# Designing a minibinder for a bacteriophage protein

The target is a bacteriophage protein with this sequence: MEDPLVADFPFNIALGRAVEFYWRVKNGDPANSALLVVALAASGVESDAVLRDKVSLADVVLGNTNEATNAGYSRKVLLAADLALYEPDYDNDRVDIDIPDQTWTAVQATGGAWSKLLVCYRPAPSSTDAQIIPISAHDFGITPDGSDVVAQINSLGFYRAAPA

The starting binder is: MSEEEFNELLNIVKTGDLDEVESVLEDYSLNKSDEIFKFDPDSTSFKYDGYFFRYSIFLGGKYLSFYAQKDDKSVILFRDLKKNKALLVEYR

Co-folded model of the target and the binder:
């Protein structure tokens, strides 16, 4: 546990690959690959130490950890067009890898609280959960109440690439 | 693996052309590694002398994604091989 005061973490299966997945989606290679944003229910959620060793989205939700079920929630799907604004800045030798803000409309209380958001890589629209690779987990403790839920990740909080 | 050997490898990975990068990473993964893993067809992971490595060369050899870890320290390198640019991604 490298960061005991902050619960955000990368999954071990995706270490070193987050930039790759972002660029694959941006370039449509494979066609219609995507990043997903997936919410995890607070009830039963397993520890960061248990979760970080999971190897697929199916694996993440196989044990006591569950995906959110609230009406108004569904996974977000970010395609190449959704990521086009995050280009490398070769003049300043940097790229910030981030996703745009996500909004779920009118998320209902039935289904309970959320604990985390995952960013995942989906190779194809036909991908099963066993084929979806979890990239990172982000603490997101909220209790839906029928209002909109907005998830924000700024350019400094997810990944930052800079010149070597 | 000594720090000097690692720095030599890292320098090739940071600055070499596609042929040099592929050659050195294939040598380490196929010929020198203690254990090699293929989690999917697009990346190669391997252990060598106390280090864990993972790399992918993708989009027709245009990009390199490279990861190295020993103990609590890691390096993530992303390269545009055609433009000879390297971006270091630190994961702490």
């Amino acid at each position: 546990m490298e960061d005991p005061l902050v619960a955000d973490f990368p999954f071990n299966i995706a270490l070193g690959r987050a930039v790759e997945f972002y660029w694959r989606v941006k370039n449509g290679d494979p066609a219609n690959s995507a990043l997903l944003v997936v919410a995890l229910a607070a009830s039963g959620v397993e520890s960061d130490a248990v979760l970080r060793d999971k190897v697929s989205l199916a694996d993440v939700v196989l044990g006591n950890t569950n995906e959110a079920t609230n009406a108004g929630y569904s996974r977000k799907v970010l395609l190449a067009a959704d990521l086009a604004l995050y280009e490398p800045d070769y003049d300043n030798d940097r790229v910030d890898i981030d996703i745009p803000d996500q909004t779920w409309t009118a998320v209902q209380a039935t289904g309970g609280a959320w604990s985390k958001l995952l960013v995942c890589y989906r190779p194809a629209p036909s991908s099963t959960d066993a084929q979806i690779i979890p990239i990172s987990a982000h603490d997101f403790g909220i209790t839906p109440d029928g209002s909109d839920v907005v998830a924000q990740i700024n350019s400094l909080g997810f990944y930052r690439a800079a010149p070597a | 693996m000594s720090e000097e050997e690692f720095n030599e490898l890292l320098n090739i990975v940071k600055t070499g052309d596609l042929d040099e990068v592929e050659s050195v990473l294939e040598d380490y993964s196929l010929n020198k590694s203690d254990e090699i893993f293929k989690f999917d067809p697009d990346s190669t992971s391997f252990k060598y002398d106390g280090y864990f490595f993972r790399y992918s060369i993708f989009l027709g050899g245009k990009y390199l994604s490279f990861y190295a870890q020993k103990d609590d320290k890691s390096v993530i390198l992303f390269r545009d091989l055609k433009k000879n640019k390297a971006l270091l991604v630190e994961y702490r």

All structures and effects on binding here are computed predictions, not measurements.

## Design 1

Binder Arg54 touches target Arg17 and hydrogen-bonds to target Leu15's backbone, while binder Lys85 meets target Tyr90 and forms a salt bridge with target Asp93. Do you think mutating Arg54 to Tyr and Lys85 to Ala gives firmer predicted binding?

Result: No, it is modelled as about equally firm. The binder shifts, Tyr54 hydrogen-bonds to target Arg17 and Glu20, and Ala85 loses the salt bridge, so gains may offset losses. The starting binder remains the parent sequence, the best so far, on which the next design builds.

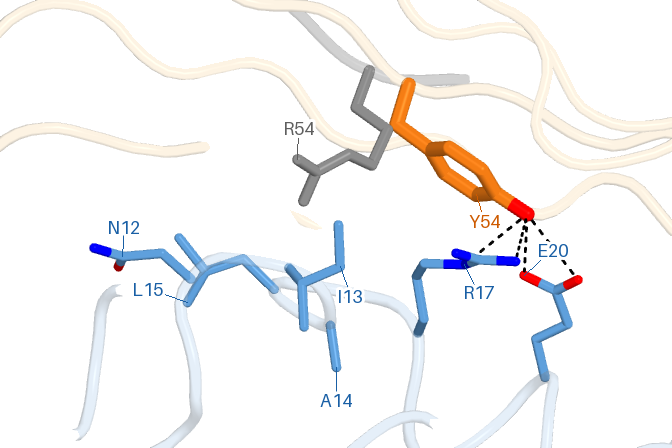
Arg54 to Tyr, with the old side chain gray, the new one orange, and target residues including Leu15, Arg17 and Glu20 blue. Only one of the repeated predictions is pictured each time, with dashes for its possible hydrogen bonds; the text counts only contacts that most of the models share.

## Design 2

Binder loop residue Phe39 rests against target Ile13, and binder Ser43 grazes target Arg17. True or false: Phe39 to Trp with Ser43 to Thr costs predicted binding.

Result: False; predicted binding is retained, and the parent sequence stays. In a shifted pose, Trp39 still meets target Ile13 and Thr43 hydrogen-bonds to target Arg17. Losses elsewhere, including binder Lys85's salt bridge, may cancel that gain.

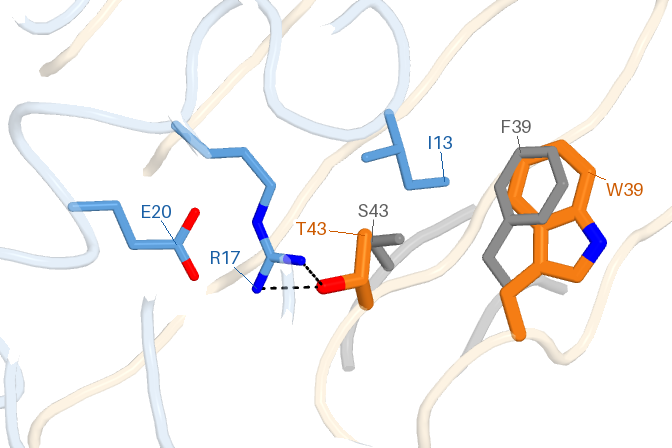
Phe39 to Trp and Ser43 to Thr beside target Ile13, Arg17 and Glu20.

## Design 3

On neighbouring binder strands, Arg54 bonds to target Leu15's backbone and Tyr67 covers target Leu15 and Gly16. Is a design with Arg54 to Leu and Tyr67 to Leu predicted to bind more strongly?

Result: No, it is predicted to bind far more weakly, and no reliable placement emerges. Leucine offers neither arginine's hydrogen bonding nor tyrosine's broad ring, and either loss could matter beside this target loop.

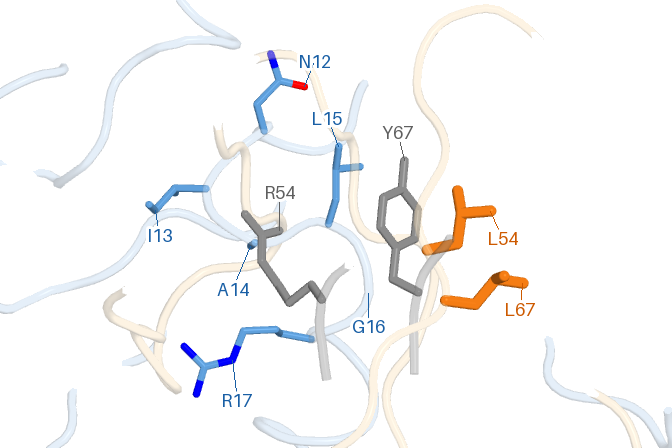
Arg54 to Leu and Tyr67 to Leu, overlaid on the parent's pose near target Leu15, Gly16 and Arg17.

## Design 4

Lys14, in the binder's first helix, skims target Ala164, while Lys85, on its sixth strand, meets target Tyr90 and Asp93. Would you expect Lys14 to Arg and Lys85 to Arg to hold the target more firmly?

Result: Yes, the modelled hold is firmer, and both mutations enter the parent sequence. Arg85 keeps lysine's contacts and adds a hydrogen bond to target Tyr90's backbone, while Arg14 makes no consistent contact. Arginine's extra hydrogen-bond donors may help at 85, though neither mutation is tested alone.

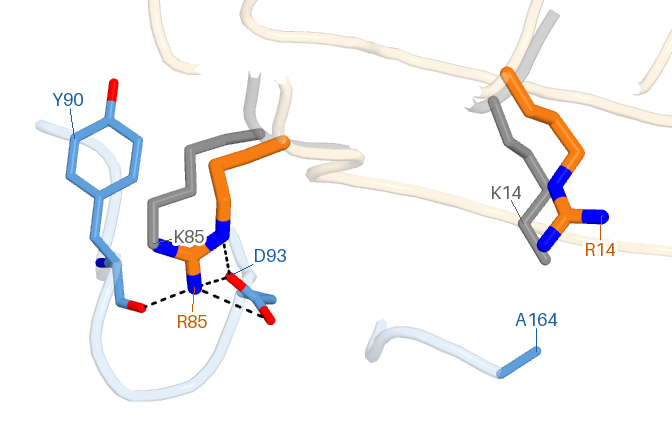
Lys14 to Arg and Lys85 to Arg with target Tyr90, Asp93 and Ala164.

## Design 5

Binder Arg54 bonds to target Leu15 but lies near the similarly charged target Arg17. The binder's terminal Arg92 only brushes that leucine. True or false: Arg54 to Asn with Arg92 to Glu costs predicted binding.

Result: True, much predicted binding is lost, and the binder's position becomes uncertain. Asparagine may be too short to reach the target backbone, although Glu92 could also contribute.

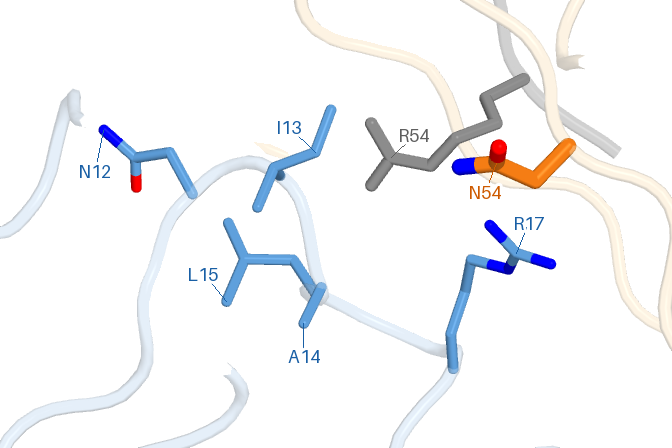
Arg54 to Asn near target Asn12 through Leu15 and Arg17.

## Design 6

Binder Arg54 and Asp80 hydrogen-bond to target Leu15 and Tyr90, respectively. Are Arg54 to Gln and Asp80 to Ile together predicted to strengthen binding?

Result: No, computed binding is far weaker. Gln54 merely leans on target Arg17, and Ile80 scarcely reaches target Pro88. Losing both hydrogen bonds probably outweighs any relief from charge repulsion.

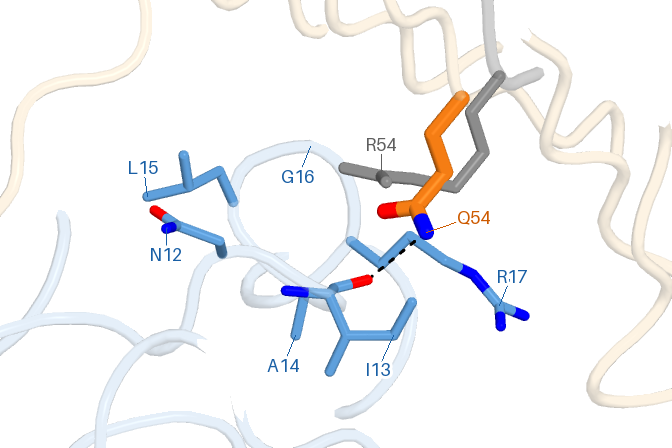
Arg54 to Gln beside target Leu15, Gly16 and Arg17.

## Design 7

Binder Arg54 contacts target Leu15 and Arg17, and binder Leu88 lies against target Ala161. What is your guess: do Arg54 to Tyr and Leu88 to Ala make the modelled hold firmer?

Result: No, it is predicted to be far less firm, with no dependable pose. Tyr54 is tolerated in design 1, which casts suspicion on trimming Leu88, but the parent sequence and partner mutation both differ there.

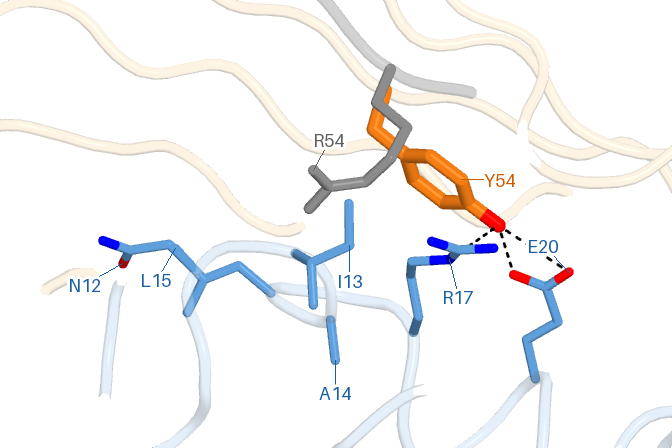
Arg54 to Tyr near target Leu15, Arg17 and Glu20.

## Design 8

Binder Phe39 touches target Ile13, while binder Leu87 nestles among target Pro88, Tyr90, Asp93 and Val95. True or false: Phe39 to Ile with Leu87 to His reduces predicted binding.

Result: True, predicted binding falls. Ile39 keeps its contact, and His87 adds hydrogen bonds to the backbone of target Asp93 and Arg94. The contacts do not readily explain the decline; burying a polar ring may cost more than those bonds return.

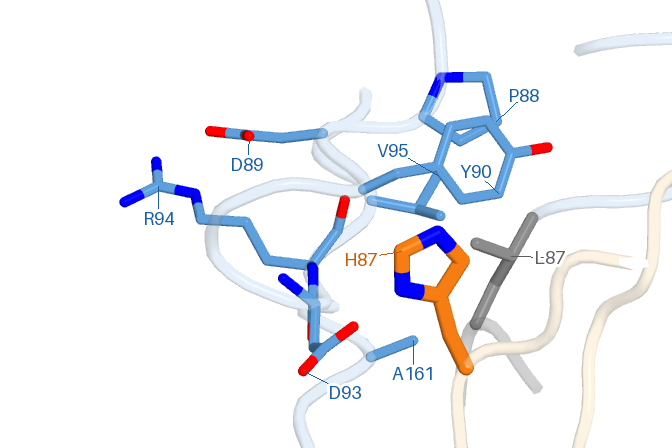
Leu87 to His among target Pro88, Tyr90, Asp93, Arg94 and Val95.

## Design 9

Binder loop residue Asp42 touches Arg24 on a target helix, and binder Ser56 hydrogen-bonds to Glu20 on the same helix. Is a design with Asp42 to Tyr and Ser56 to Tyr predicted to bind more strongly?

Result: No, it is predicted to bind far more weakly and cannot be placed with confidence. Large rings replacing short side chains may crowd the helix.

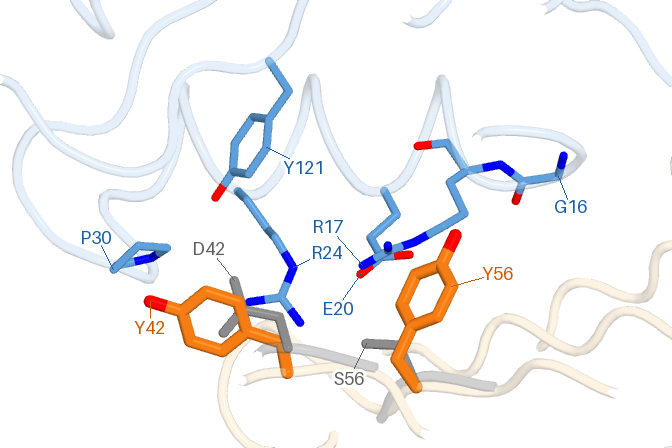
Asp42 to Tyr and Ser56 to Tyr, overlaid on the parent's pose near target Glu20, Arg24 and Pro30.

## Design 10

On the binder's sixth strand, Val89 grazes target Ala161 and Ala162, and Tyr91 has no lasting contact. Do you expect Val89 to Tyr and Tyr91 to Arg to secure the target more firmly?

Result: Yes, predicted binding is firmer, and both mutations join the parent sequence. Tyr89 lies against target Ala162 and Pro163, Arg91 finds no steady partner, and binder Leu88 gains a backbone hydrogen bond to target Asp93. The larger ring plausibly fills space, though Arg91's share is unknown.

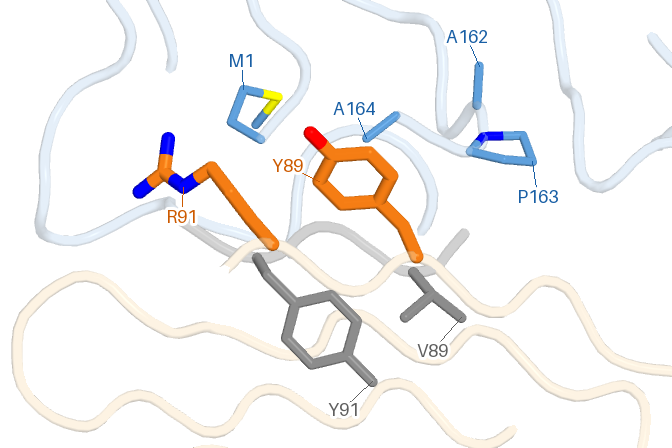
Val89 to Tyr and Tyr91 to Arg with target Ala162, Pro163 and Ala164.

## Design 11

Binder Asp42 touches target Arg24 and makes a backbone hydrogen bond to it, while binder Tyr67 covers target Leu15. True or false: Asp42 to Tyr with Tyr67 to Glu costs predicted binding.

Result: True, the computed loss is large. Tyr42 keeps its contacts and reaches target Pro30, but Glu67 hardly meets target Leu15, and binder Arg54 loses its bond there. A charged group probably suits that nonpolar neighbour poorly, although Tyr42 may share the blame.

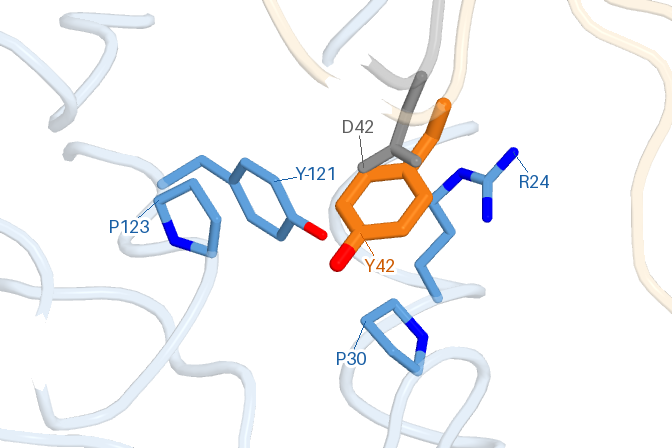
Asp42 to Tyr beside target Arg24, Pro30, Tyr121 and Pro123.

## Design 12

Binder Ser56 hydrogen-bonds to target Glu20 and Arg24, and binder Ile76 sits against target Gly16. Are Ser56 to Phe and Ile76 to Leu predicted to strengthen binding?

Result: No, predicted binding is far weaker, with no trustworthy pose. As in design 9, a ring at 56 may not fit where serine does, but the reshaped side chain at 76 could also matter.

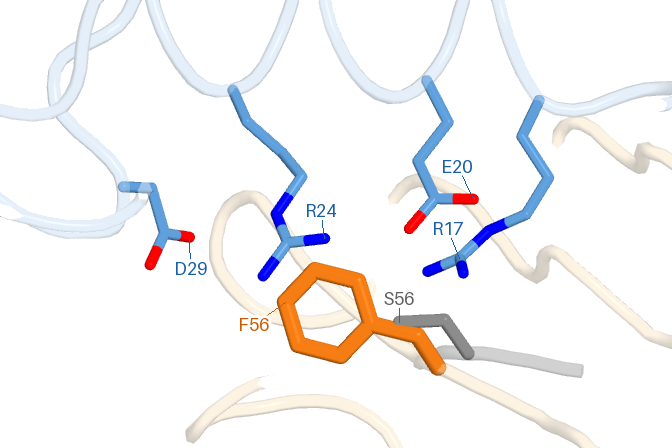
Ser56 to Phe near target Arg17, Glu20, Arg24 and Asp29.

## Design 13

Binder Phe58 spans target Glu20, Trp23 and Arg24, while binder Leu88's backbone bonds to target Asp93. In your view, do Phe58 to Met and Leu88 to Glu tighten the modelled hold?

Result: No, it is modelled as less firm. Glu88 preserves the backbone bond, but Met58 misses target Trp23, suggesting that contact between the aromatic rings is useful. The new charge at 88 might also count.

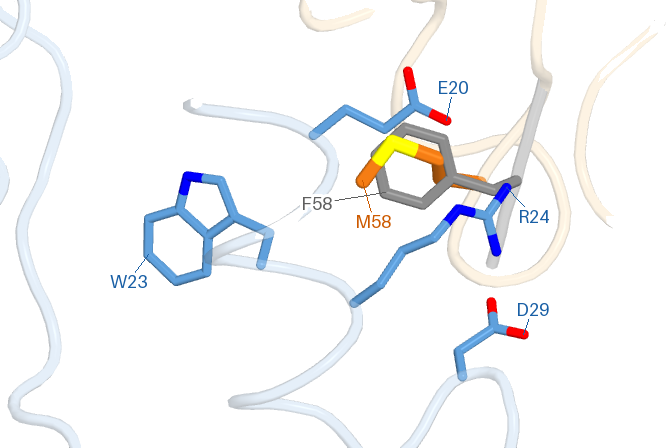
Phe58 to Met beside target Glu20, Trp23, Arg24 and Asp29.

## Design 14

Binder Asp42 contacts target Arg24, and binder Ala86 just reaches target Tyr90 and Asp93. True or false: Asp42 to Glu with Ala86 to Ile costs predicted binding.

Result: False; predicted binding improves greatly, and the parent sequence takes both mutations. Glu42 adds a salt bridge with target Arg24, a hydrogen bond to target Tyr121 and contact with target Pro30. Ile86 presses against target Asp93, and its neighbour Leu87 now meets target Trp23. Glutamate's longer reach and the strand's altered packing may both contribute.

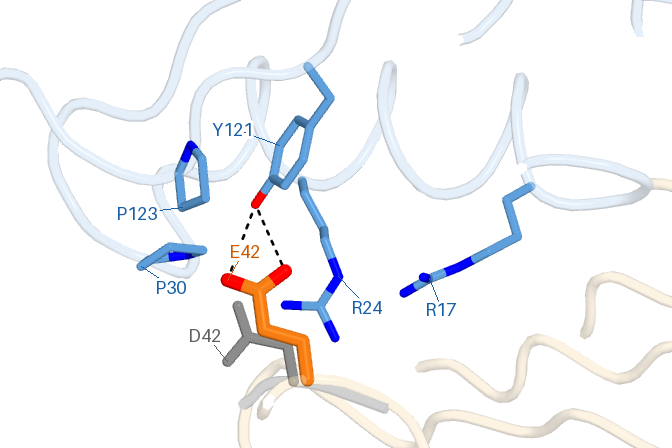
Asp42 to Glu among target Arg24, Pro30 and Tyr121.

## Design 15

Binder Tyr67 touches target Leu15, and binder Leu88 now rests on target Val19. Is a design with Tyr67 to Phe and Leu88 to Tyr predicted to bind more strongly?

Result: No, it is predicted to bind far more weakly. Phe67 keeps its contact, but Tyr88 lies against target Arg160 and Ala161 instead, and binder Leu87 loses its backbone pairing with target Arg94 and Val95. The bulkier residue may pull the strand out of line.

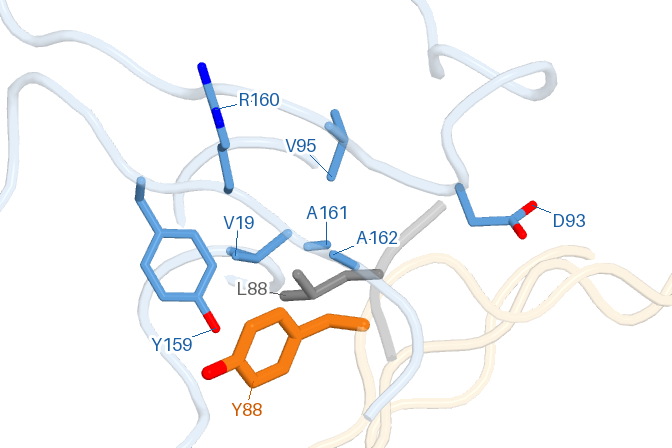
Leu88 to Tyr near target Val19, Val95, Arg160 and Ala161.

## Design 16

Binder Phe58 covers target Glu20, Trp23, Arg24 and Asp29, and binder Ile76 meets target Gly16. Would you predict a firmer hold from Phe58 to Asn and Ile76 to Val?

Result: No, the computed hold is far looser. Asn58 hydrogen-bonds to target Glu20 but gives up the ring's packing, Val76 has no stable contact, and binder Glu42 loses contacts with target Arg24. The smaller side chains probably leave too much surface uncovered.

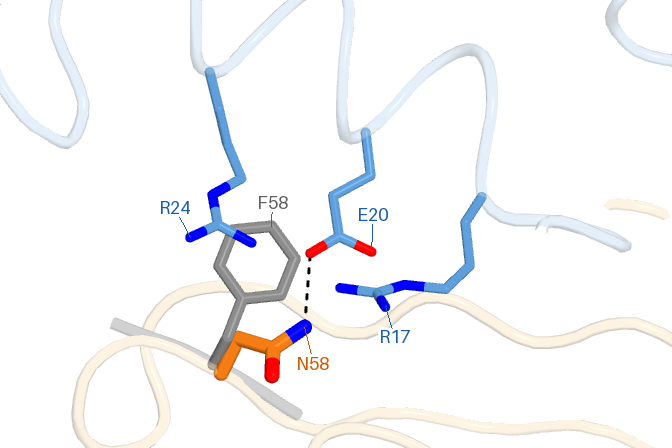
Phe58 to Asn, with the parent overlaid on the new pose, near target Arg17, Glu20 and Arg24.

## Design 17

Binder loop residue Leu59 touches target Asn27 and Asp29, while binder Arg85 leans on target Tyr90. True or false: Leu59 to Asp with Arg85 to Lys reduces predicted binding.

Result: True, predicted binding drops sharply. Asp59 puts a negative charge beside target Asp29, and binder Tyr89 loses its backbone bond to target Asp93. Lys85 bonds to target Tyr90 and Asp93, so repulsion at 59 seems the likelier cause.

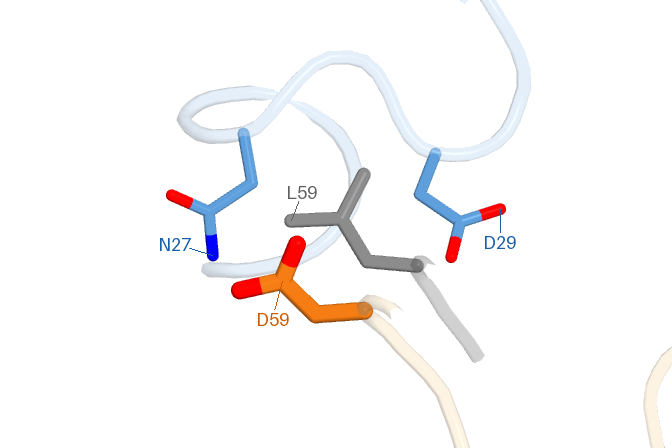
Leu59 to Asp beside target Asn27 and Asp29.

## What this target wants

Design 14 is the best overall, with far better predicted binding than the start. It carries Lys14 to Arg, Asp42 to Glu, Lys85 to Arg, Ala86 to Ile, Val89 to Tyr and Tyr91 to Arg.

Its sequence is: MSEEEFNELLNIVRTGDLDEVESVLEDYSLNKSDEIFKFDPESTSFKYDGYFFRYSIFLGGKYLSFYAQKDDKSVILFRDLKKNRILLYERR

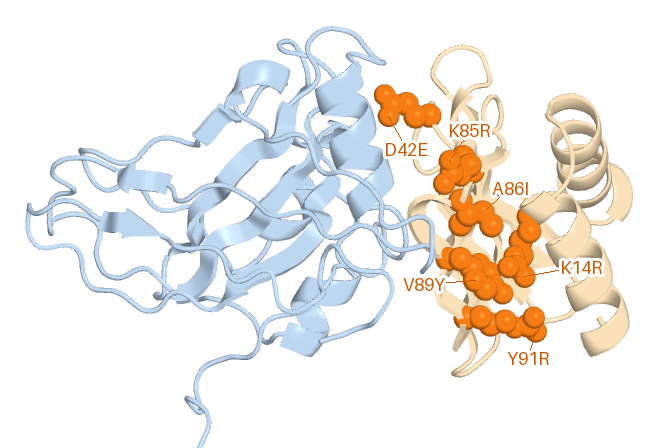
The final complex, with the target pale blue, the binder pale orange and side chains that differ from the start as orange spheres.

Because the mutations come in pairs, preferences at single positions are inferences. Around the target helix bearing Glu20, Trp23 and Arg24, the predictions favor a binder with aromatic Phe58, small polar Ser56 and long acidic Glu42, supported by the unvaried rings of Tyr63 and Phe78. Beside target Leu15 and Gly16, they favor a long hydrogen-bond donor at binder position 54 and packing from binder Tyr67 and Ile76.

Along target Tyr90 to Val95, they favor binder Arg85, nonpolar side chains at 86 to 88, and Tyr89, with binder residues 87 and 89 pairing backbone to backbone with the target. They disfavor designs with rings at binder position 56, shorter side chains at 54, no ring at 58, acids at 59 or 67, histidine at 87, or replacements for Leu88.